# Fitting a helical minibinder to a peptidoglycan-binding domain

This site on the Actinomyces peptidoglycan-binding domain-containing protein posed a mixed chemical problem. Lysines and arginines, whose charged tips need water or polar partners, lay among alanine, proline and aromatic residues that offered nonpolar surface.

Target sequence: MTIIRKIGVGMASVALLISATGPANAATAGAESATARPRCAATAPKKITTGSTAWVPAAKTRGSIDCWLAYDLAGYNSATYRLQESLKAAEGKAITVDGCFGQATKTAVLQVQARYGLIQDGIYGPSTGGAMKWRGSNGSIGKWL

Starting 63-residue binder: SMTLYEKMDKEFDKFYKENEDYFEKYVDSGDYGGADGKFEDDEEFEKLQDELDKRMEEIKKSA

Predicted structure:
Amino acid sequence: MTIIRKIGVGMASVALLISATGPANAATAGAESATARPRCAATAPKKITTGSTAWVPAAKTRGSIDCWLAYDLAGYNSATYRLQESLKAAEGKAITVDGCFGQATKTAVLQVQARYGLIQDGIYGPSTGGAMKWRGSNGSIGKWL
Amino acid sequence: SMTLYEKMDKEFDKFYKENEDYFEKYVDSGDYGGADGKFEDDEEFEKLQDELDKRMEEIKKSA
Repeated sequence: MTIIRKIGVGMASVALLISATGPANAATAGAESATARPRCAATAPKKITTGSTAWVPAAKTRGSIDCWLAYDLAGYNSATYRLQESLKAAEGKAITVDGCFGQATKTAVLQVQARYGLIQDGIYGPSTGGAMKWRGSNGSIGKWL
Repeated sequence: SMTLYEKMDKEFDKFYKENEDYFEKYVDSGDYGGADGKFEDDEEFEKLQDELDKRMEEIKKSA
């Protein structure tokens, strides 16, 4: 238990001990990065490949896109609202856009992670955000830049 | 009459336009106010986000 969680950068043993107490995974530093990141509690505009601007999840501090969202019971969160809006409008997920990260939103994130070859942990982070498509304010759909 | 979704979406767009000079400084970066204290705008982002959250709550209450 502790040795797996304490091995150097932690990720070195993933190939050998994949089924152990491995952290939840994004394409980069997985659960360890998710626990180090702030929760996305704000939204920020970000340019997308079409030249439009999409509102994306961001940390309250500095509006950093380096933040996470996951299943919780916390009620409305505007970051979750913008995630859901693009999951529906840009990734074609049949979910309610209500700002509440419930099971349907977790399932949509898992499906997007699978679609783009990411680690399927159901946790939105910058790797998922960078891989998925976003709806810009002009209605165009693109990836953030 | 607009749906709750439409009202909130329109308010996001209005808020961007009202603060366009600020947002355009960072819209390519994904990091408003910057890292390591190099950006003097850290507090401005938080103030703007607090205002946006208030607007969304009012729209939700009025629906």

All structures and effects here were predicted computationally, and binding was never measured.

The binder's first helix lay across target Pro45, Trp55 and Tyr81, while its second ran past target Ala42, Thr43 and the loop carrying Lys60 and Arg62. Each mutant was made from, and compared with, the best design so far, called the template.

## F23L, Q49K and L52N

Computed binding went down sharply with F23L, Q49K and L52N. Binder Phe23 and Leu52 had covered target Trp55, and binder Gln49 had hydrogen-bonded to target Thr43. Less nonpolar cover and altered hydrogen bonding were plausible costs, but the mutant could not be placed reliably.

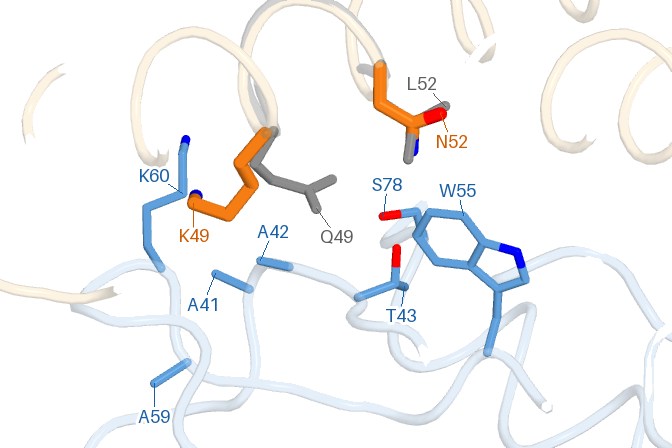
Q49K and L52N, overlaid on the template's pose near target Thr43 and Trp55, with old side chains gray, new ones orange and target residues blue. Each close-up shows one of several predicted models, with close polar atoms joined by dashes; only those that persist from model to model count as bonds in the text.

## D28S and E57F

D28S with E57F left computed binding essentially unchanged, and the template stayed. Binder Asp28 and Glu57 had only grazed target Lys47 and Tyr76, respectively, and neither replacement found a lasting partner.

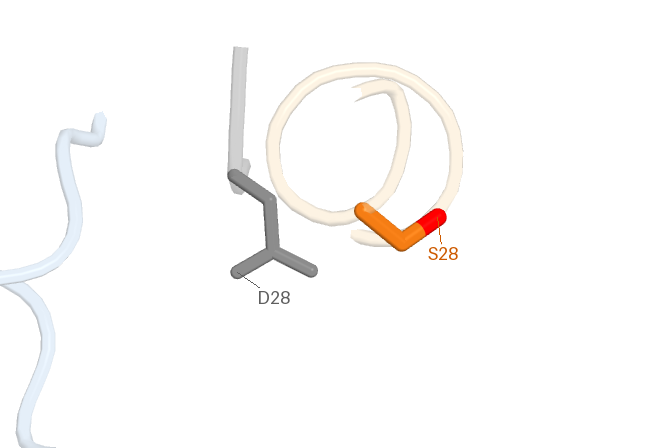
D28S, with the old binder overlaid on the new pose and no target residue near enough to draw.

## E46H and K60N

E46H and K60N were predicted to destabilize the complex severely. Binder Glu46 had rested against target Lys60, and the binder's own Lys60 against target Tyr76. Losing a complementary charge or a long side chain may have mattered, though the new arrangement was uncertain.

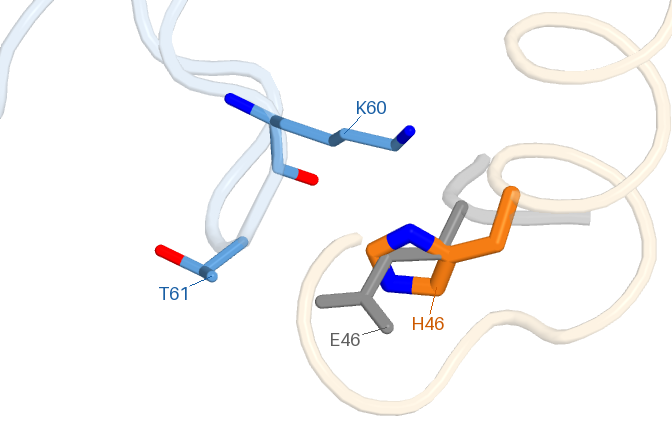
E46H beside target Lys60 and Thr61.

## V27A and F45Y

The V27A, F45Y mutant came out behind in the prediction. Binder Val27 had lain along target Pro45 to Lys47, and binder Phe45 between target Ala42, Ala44 and the Arg62 loop. Trimming one and adding a hydroxyl to the other could have spoiled the fit, but no dependable pose emerged.

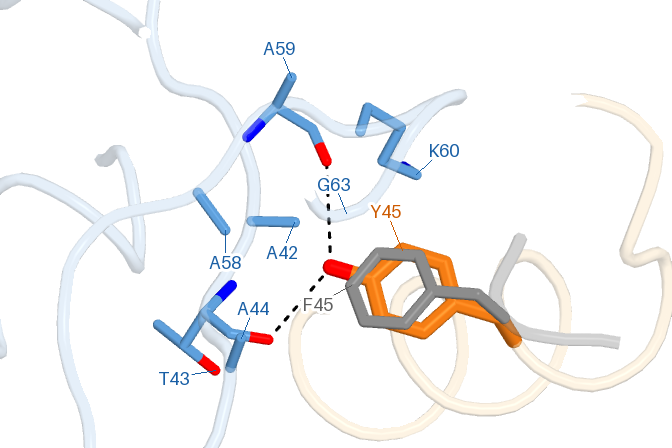
F45Y among target Ala42, Ala44, Lys60 and Gly63.

## V27T and Q49G

With V27T and Q49G, computed binding dropped steeply. Threonine added polarity where valine had met target Pro45, and glycine removed the amide that bonded to target Thr43. Glycine might also have loosened the second helix; the binding mode was unresolved.

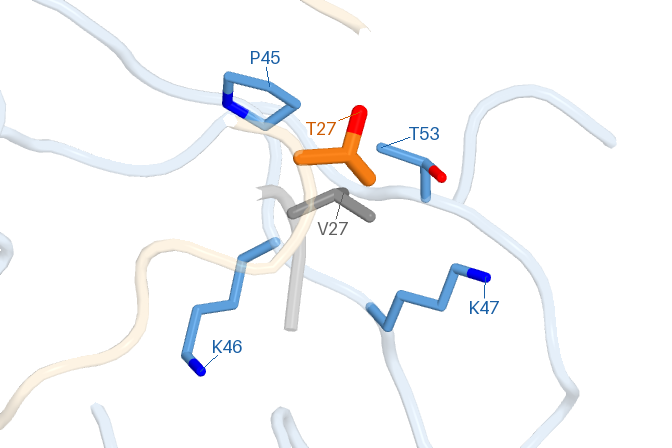
V27T beside target Pro45, Lys46 and Lys47.

## D28N and D42F

D28N and D42F were predicted to stabilize the complex greatly, and this mutant became the template. Binder Asn28 hydrogen-bonded to target Lys47, while binder Phe42 lay against target Arg62, as the aspartate had. In the binder's loop, Tyr32 gained contact with target Lys46 and Ile65, and Gly33 made a backbone hydrogen bond to target Arg62. An aromatic face can suit arginine's flat cation, but the two substitutions were not tested separately.

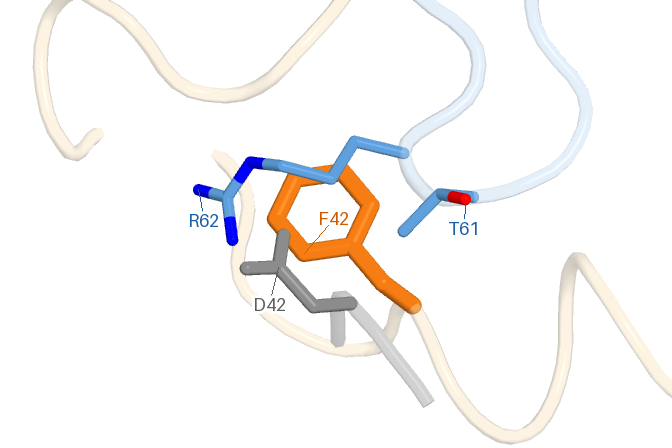
D42F beside target Thr61 and Arg62.

## F12M, F45L and E46D

Together, F12M, F45L and E46D came out far behind in the prediction. Binder Met12 kept target Trp55 and Arg82 but lost Tyr81, and binder Leu45 left target Ala42, Ala44 and Gly63 for Arg62. A hydrogen bond from binder Asp46 to that arginine's backbone apparently could not make up for the missing rings.

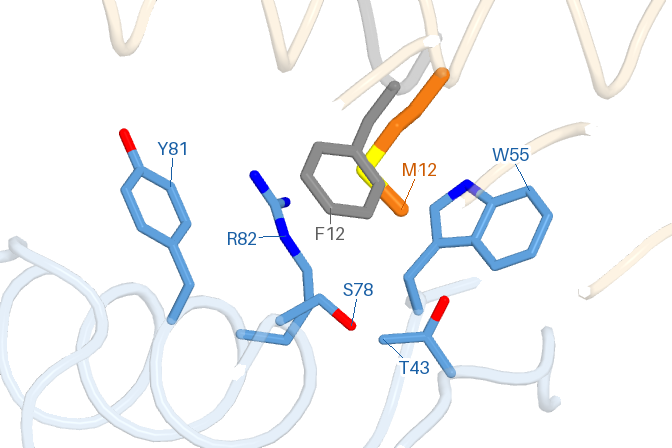
F12M among target Trp55, Tyr81 and Arg82.

## F42L and D53V

Computed binding went down with F42L and D53V. Binder Leu42 still met target Arg62, though without an aromatic face, and binder Val53 could not reproduce the aspartate's hydrogen bond to target Ser78. Either loss could have been responsible.

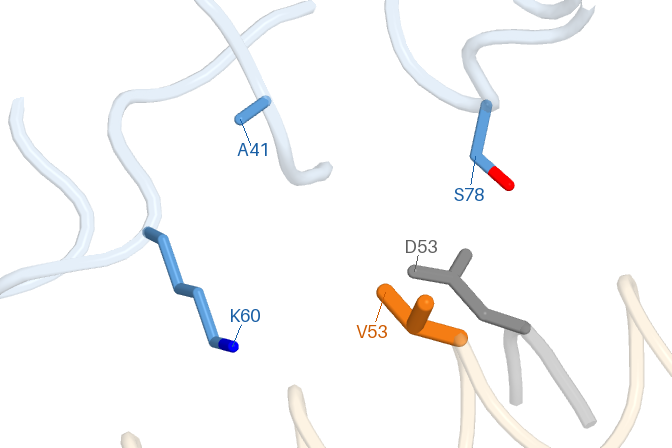
D53V near target Ala41, Lys60 and Ser78.

## Y32A, E57W and K60L

Y32A, E57W and K60L sent computed binding far down. Binder Tyr32 had touched target Ala44, Lys46 and Ile65 and hydrogen-bonded to the Pro45 backbone; alanine merely brushed the surface, and neighboring Gly33 lost its bond to target Arg62. Binder Trp57 found no stable partner, while Leu60 stayed on target Tyr76, so the loop seemed the likeliest cause.

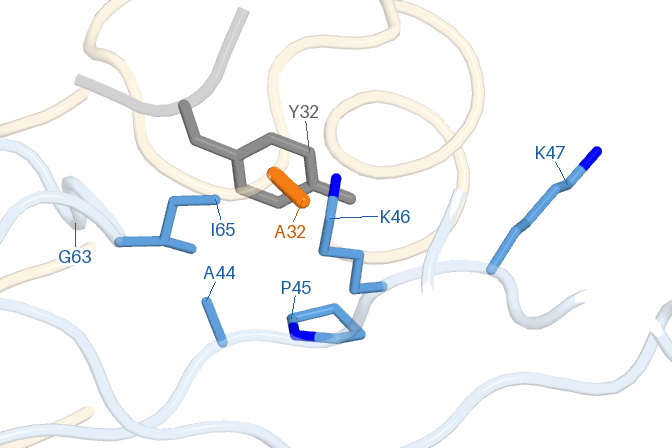
Y32A near target Ala44, Pro45, Lys46 and Ile65.

## F12L and Y16F

Strong destabilization was predicted for F12L with Y16F. Binder Leu12 no longer reached target Tyr81, whereas binder Phe16 kept target Pro45 and Trp55. The second helix lost hydrogen bonds to target Thr43 and Ser78, suggesting a wider shift that new contacts elsewhere did not offset.

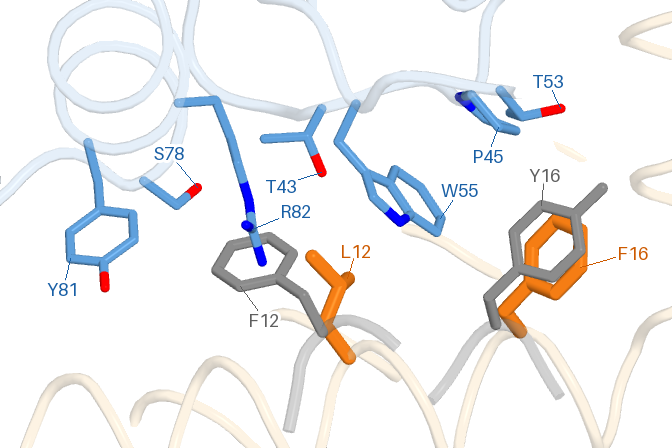
F12L and Y16F near target Pro45, Trp55, Tyr81 and Arg82.

## F23V and N28W

The F23V, N28W mutant fell far behind in the prediction. Valine was probably too short to replace binder Phe23 on target Pro45 and Trp55, and bulky tryptophan replaced the amide bonded to target Lys47. No trustworthy pose was available to check either idea.

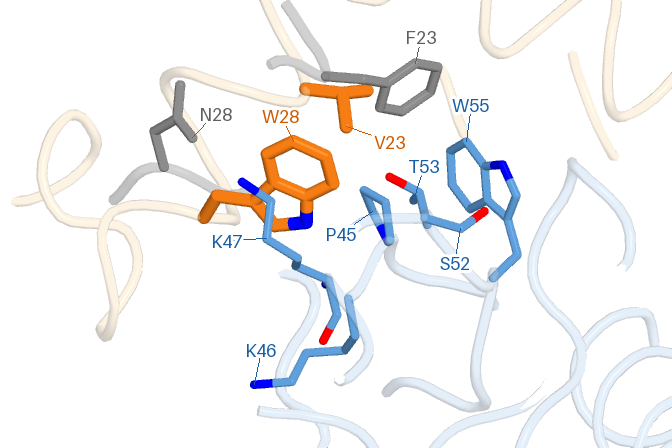
F23V and N28W near target Pro45, Lys47 and Trp55.

## F12M and F42S

F12M and F42S lowered computed binding. Binder Ser42 kept contact with target Arg62 and added a hydrogen bond, but binder Met12 lost target Trp55 and Tyr81. Binder Tyr5 also traded target Glu85 for Asp98, as though the first helix had resettled.

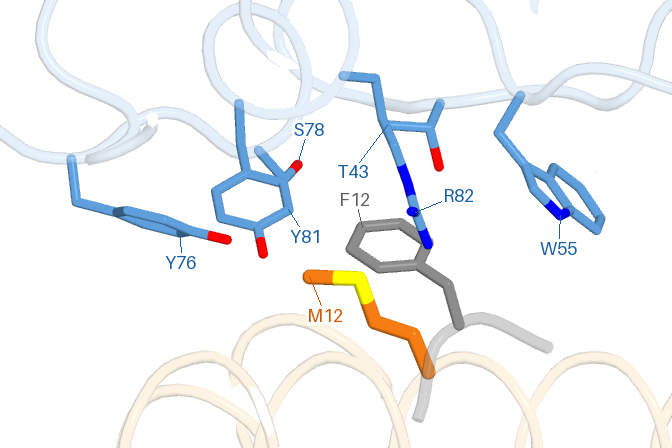
F12M near target Trp55, Tyr76, Tyr81 and Arg82.

## M8F and F45Y

M8F with F45Y was predicted to destabilize the complex. Binder Phe8 kept methionine's partners, target Tyr76 and Tyr81. Binder Tyr45 hydrogen-bonded to the target Thr43 backbone but left Ala42 and Ala44. Both Tyr45 mutants had now lost ground, hinting that this patch preferred a ring without a hydroxyl.

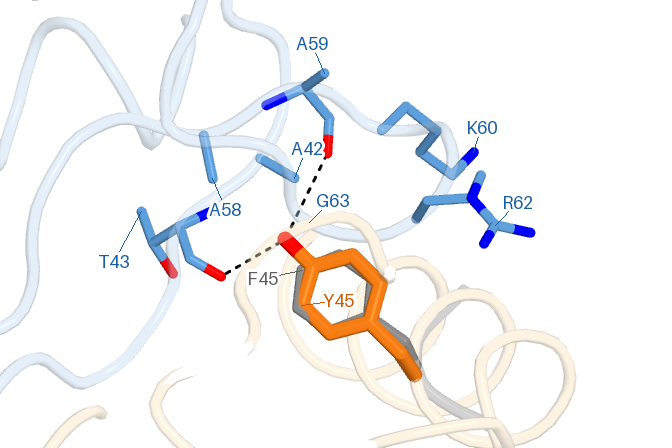
F45Y near target Ala42, Thr43, Arg62 and Gly63.

## F12L and M56A

Computed binding fell heavily with F12L and M56A. Binder Ala56 still touched target Tyr76, but binder Leu12 again lost target Tyr81, and the same hydrogen bonds to target Thr43 and Ser78 disappeared. The repetition pointed toward the shared substitution without isolating it.

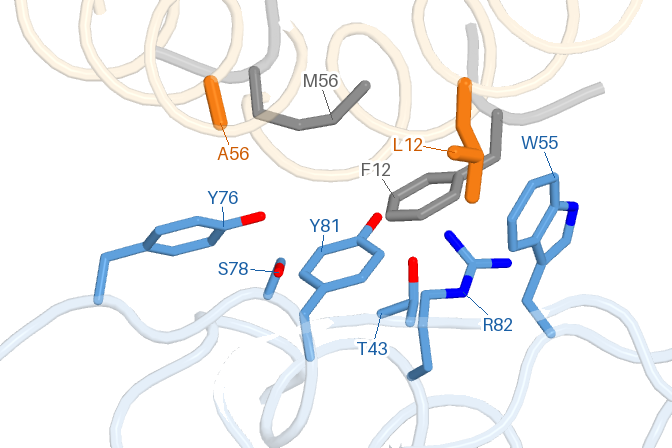
F12L and M56A near target Trp55, Tyr76 and Tyr81.

## Y5W and E46V

Y5W and E46V came out ahead in the prediction and were carried forward. Binder Trp5 kept target Tyr81 and Val97 and reached Asp98, giving up tyrosine's hydrogen bonds. Binder Val46, like the glutamate, only skimmed target Lys60. The broader ring may have buried more surface, but the contacts did not clearly explain the gain.

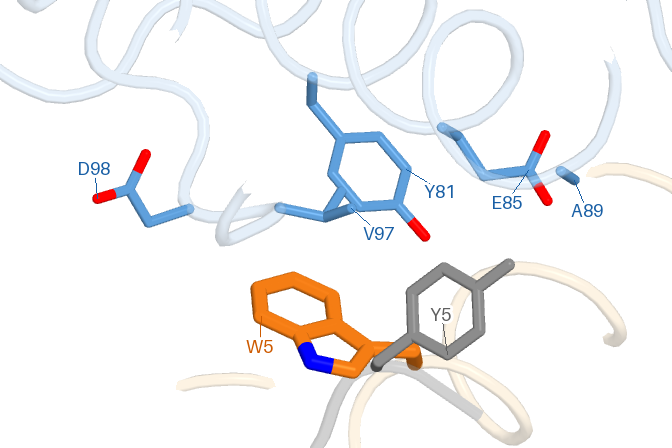
Y5W near target Tyr81, Glu85, Val97 and Asp98.

## Y32F, M56L and K60R

Computed binding went up with Y32F, M56L and K60R, giving a new template. Binder Phe32 kept its seat on target Ala44, Pro45 and Gly63 without tyrosine's hydrogen bond to the Pro45 backbone. Binder Arg60 stayed on target Tyr76, and Leu56 had no persistent contact. The cause was unclear, especially as binder Trp5 lost target Tyr81 and Val97, and binder Gln49 a bond to target Thr43.

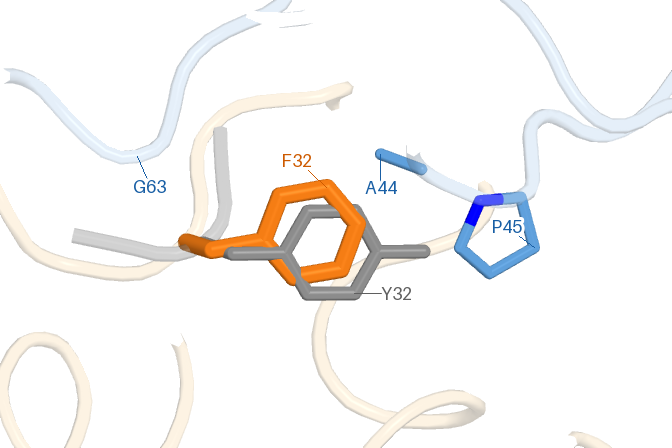
Y32F against target Ala44, Pro45 and Gly63.

## F12L, N28D and Q49I

F12L, N28D and Q49I were predicted to destabilize the complex greatly. Binder Asp28 gained a salt bridge to target Lys47, but binder Leu12 held only target Trp55, losing Thr43 and Arg82. Binder Ile49 gave up target Ala42 and the Thr43 backbone bond for contact with Lys60. These losses apparently outweighed the new charge pair.

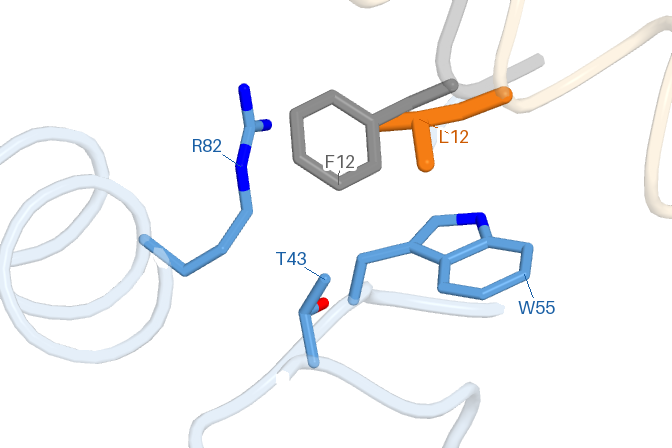
F12L among target Thr43, Trp55 and Arg82.

## Y16H and F23Y

The prediction put Y16H with F23Y far behind. Both new rings kept their partners, including target Pro45 and Trp55, yet binder Val27 and Asn28 lost backbone hydrogen bonds to target Lys47 and Lys46. The more polar rings may have displaced the end of the first helix.

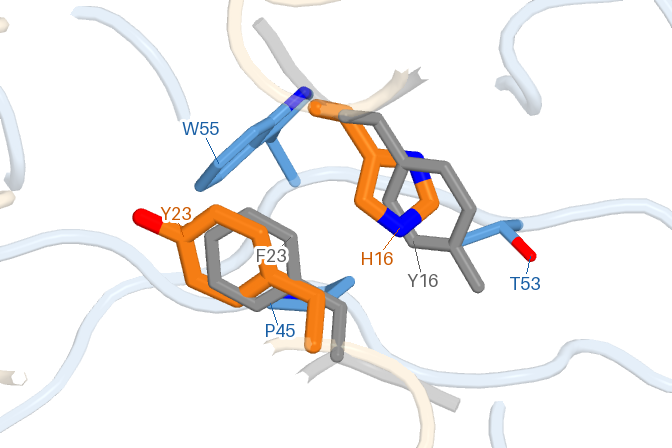
Y16H and F23Y near target Pro45, Thr53 and Trp55.

## The resulting design and what the target wants

The best design carried Y5W, D28N, Y32F, D42F, E46V, M56L and K60R. It came out far ahead of the start in the prediction, with a confidently modelled interface.

Final sequence: SMTLWEKMDKEFDKFYKENEDYFEKYVNSGDFGGADGKFEDFEEFVKLQDELDKRLEEIRKSA

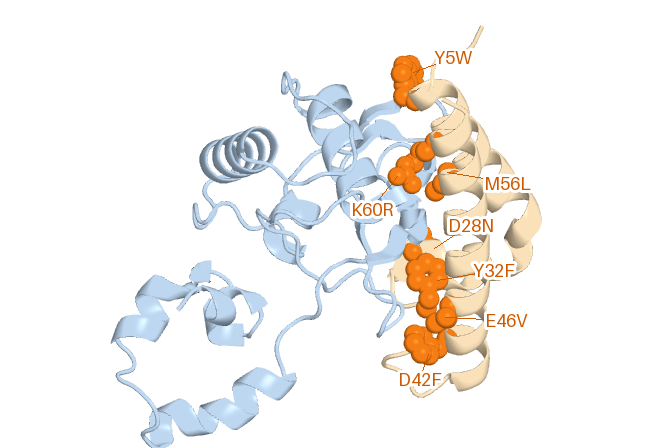
The final complex, with the target pale blue, the binder pale orange and substituted side chains as orange spheres.

The predictions favored an aromatic face on the binder's first helix: Phe12 against target Thr43, Trp55 and Arg82, and Tyr16 and Phe23 over target Pro45 and Trp55. Further along, they favored binder Phe32 and Phe45 on target Ala44 and Gly63, and binder Phe42 against the target's Arg62 loop.

Polar contacts framed these rings. Binder Val27 and Asn28 made backbone hydrogen bonds to target Lys47 and Lys46, and the amide of binder Gln49 met the target Thr43 backbone. Binder Asp9 paired with target Arg82 and Arg135, and binder Asp50 with target Lys60, although neither acid was varied.

Because substitutions always came in groups, these preferences remained inferences. The predictions argued against replacing the central rings with aliphatic side chains, adding hydroxyls at binder positions 23 and 45, or removing the Gln49 amide. Even on this basic surface, they favored keeping aromatic packing over trading it for another hydrogen bond or salt bridge.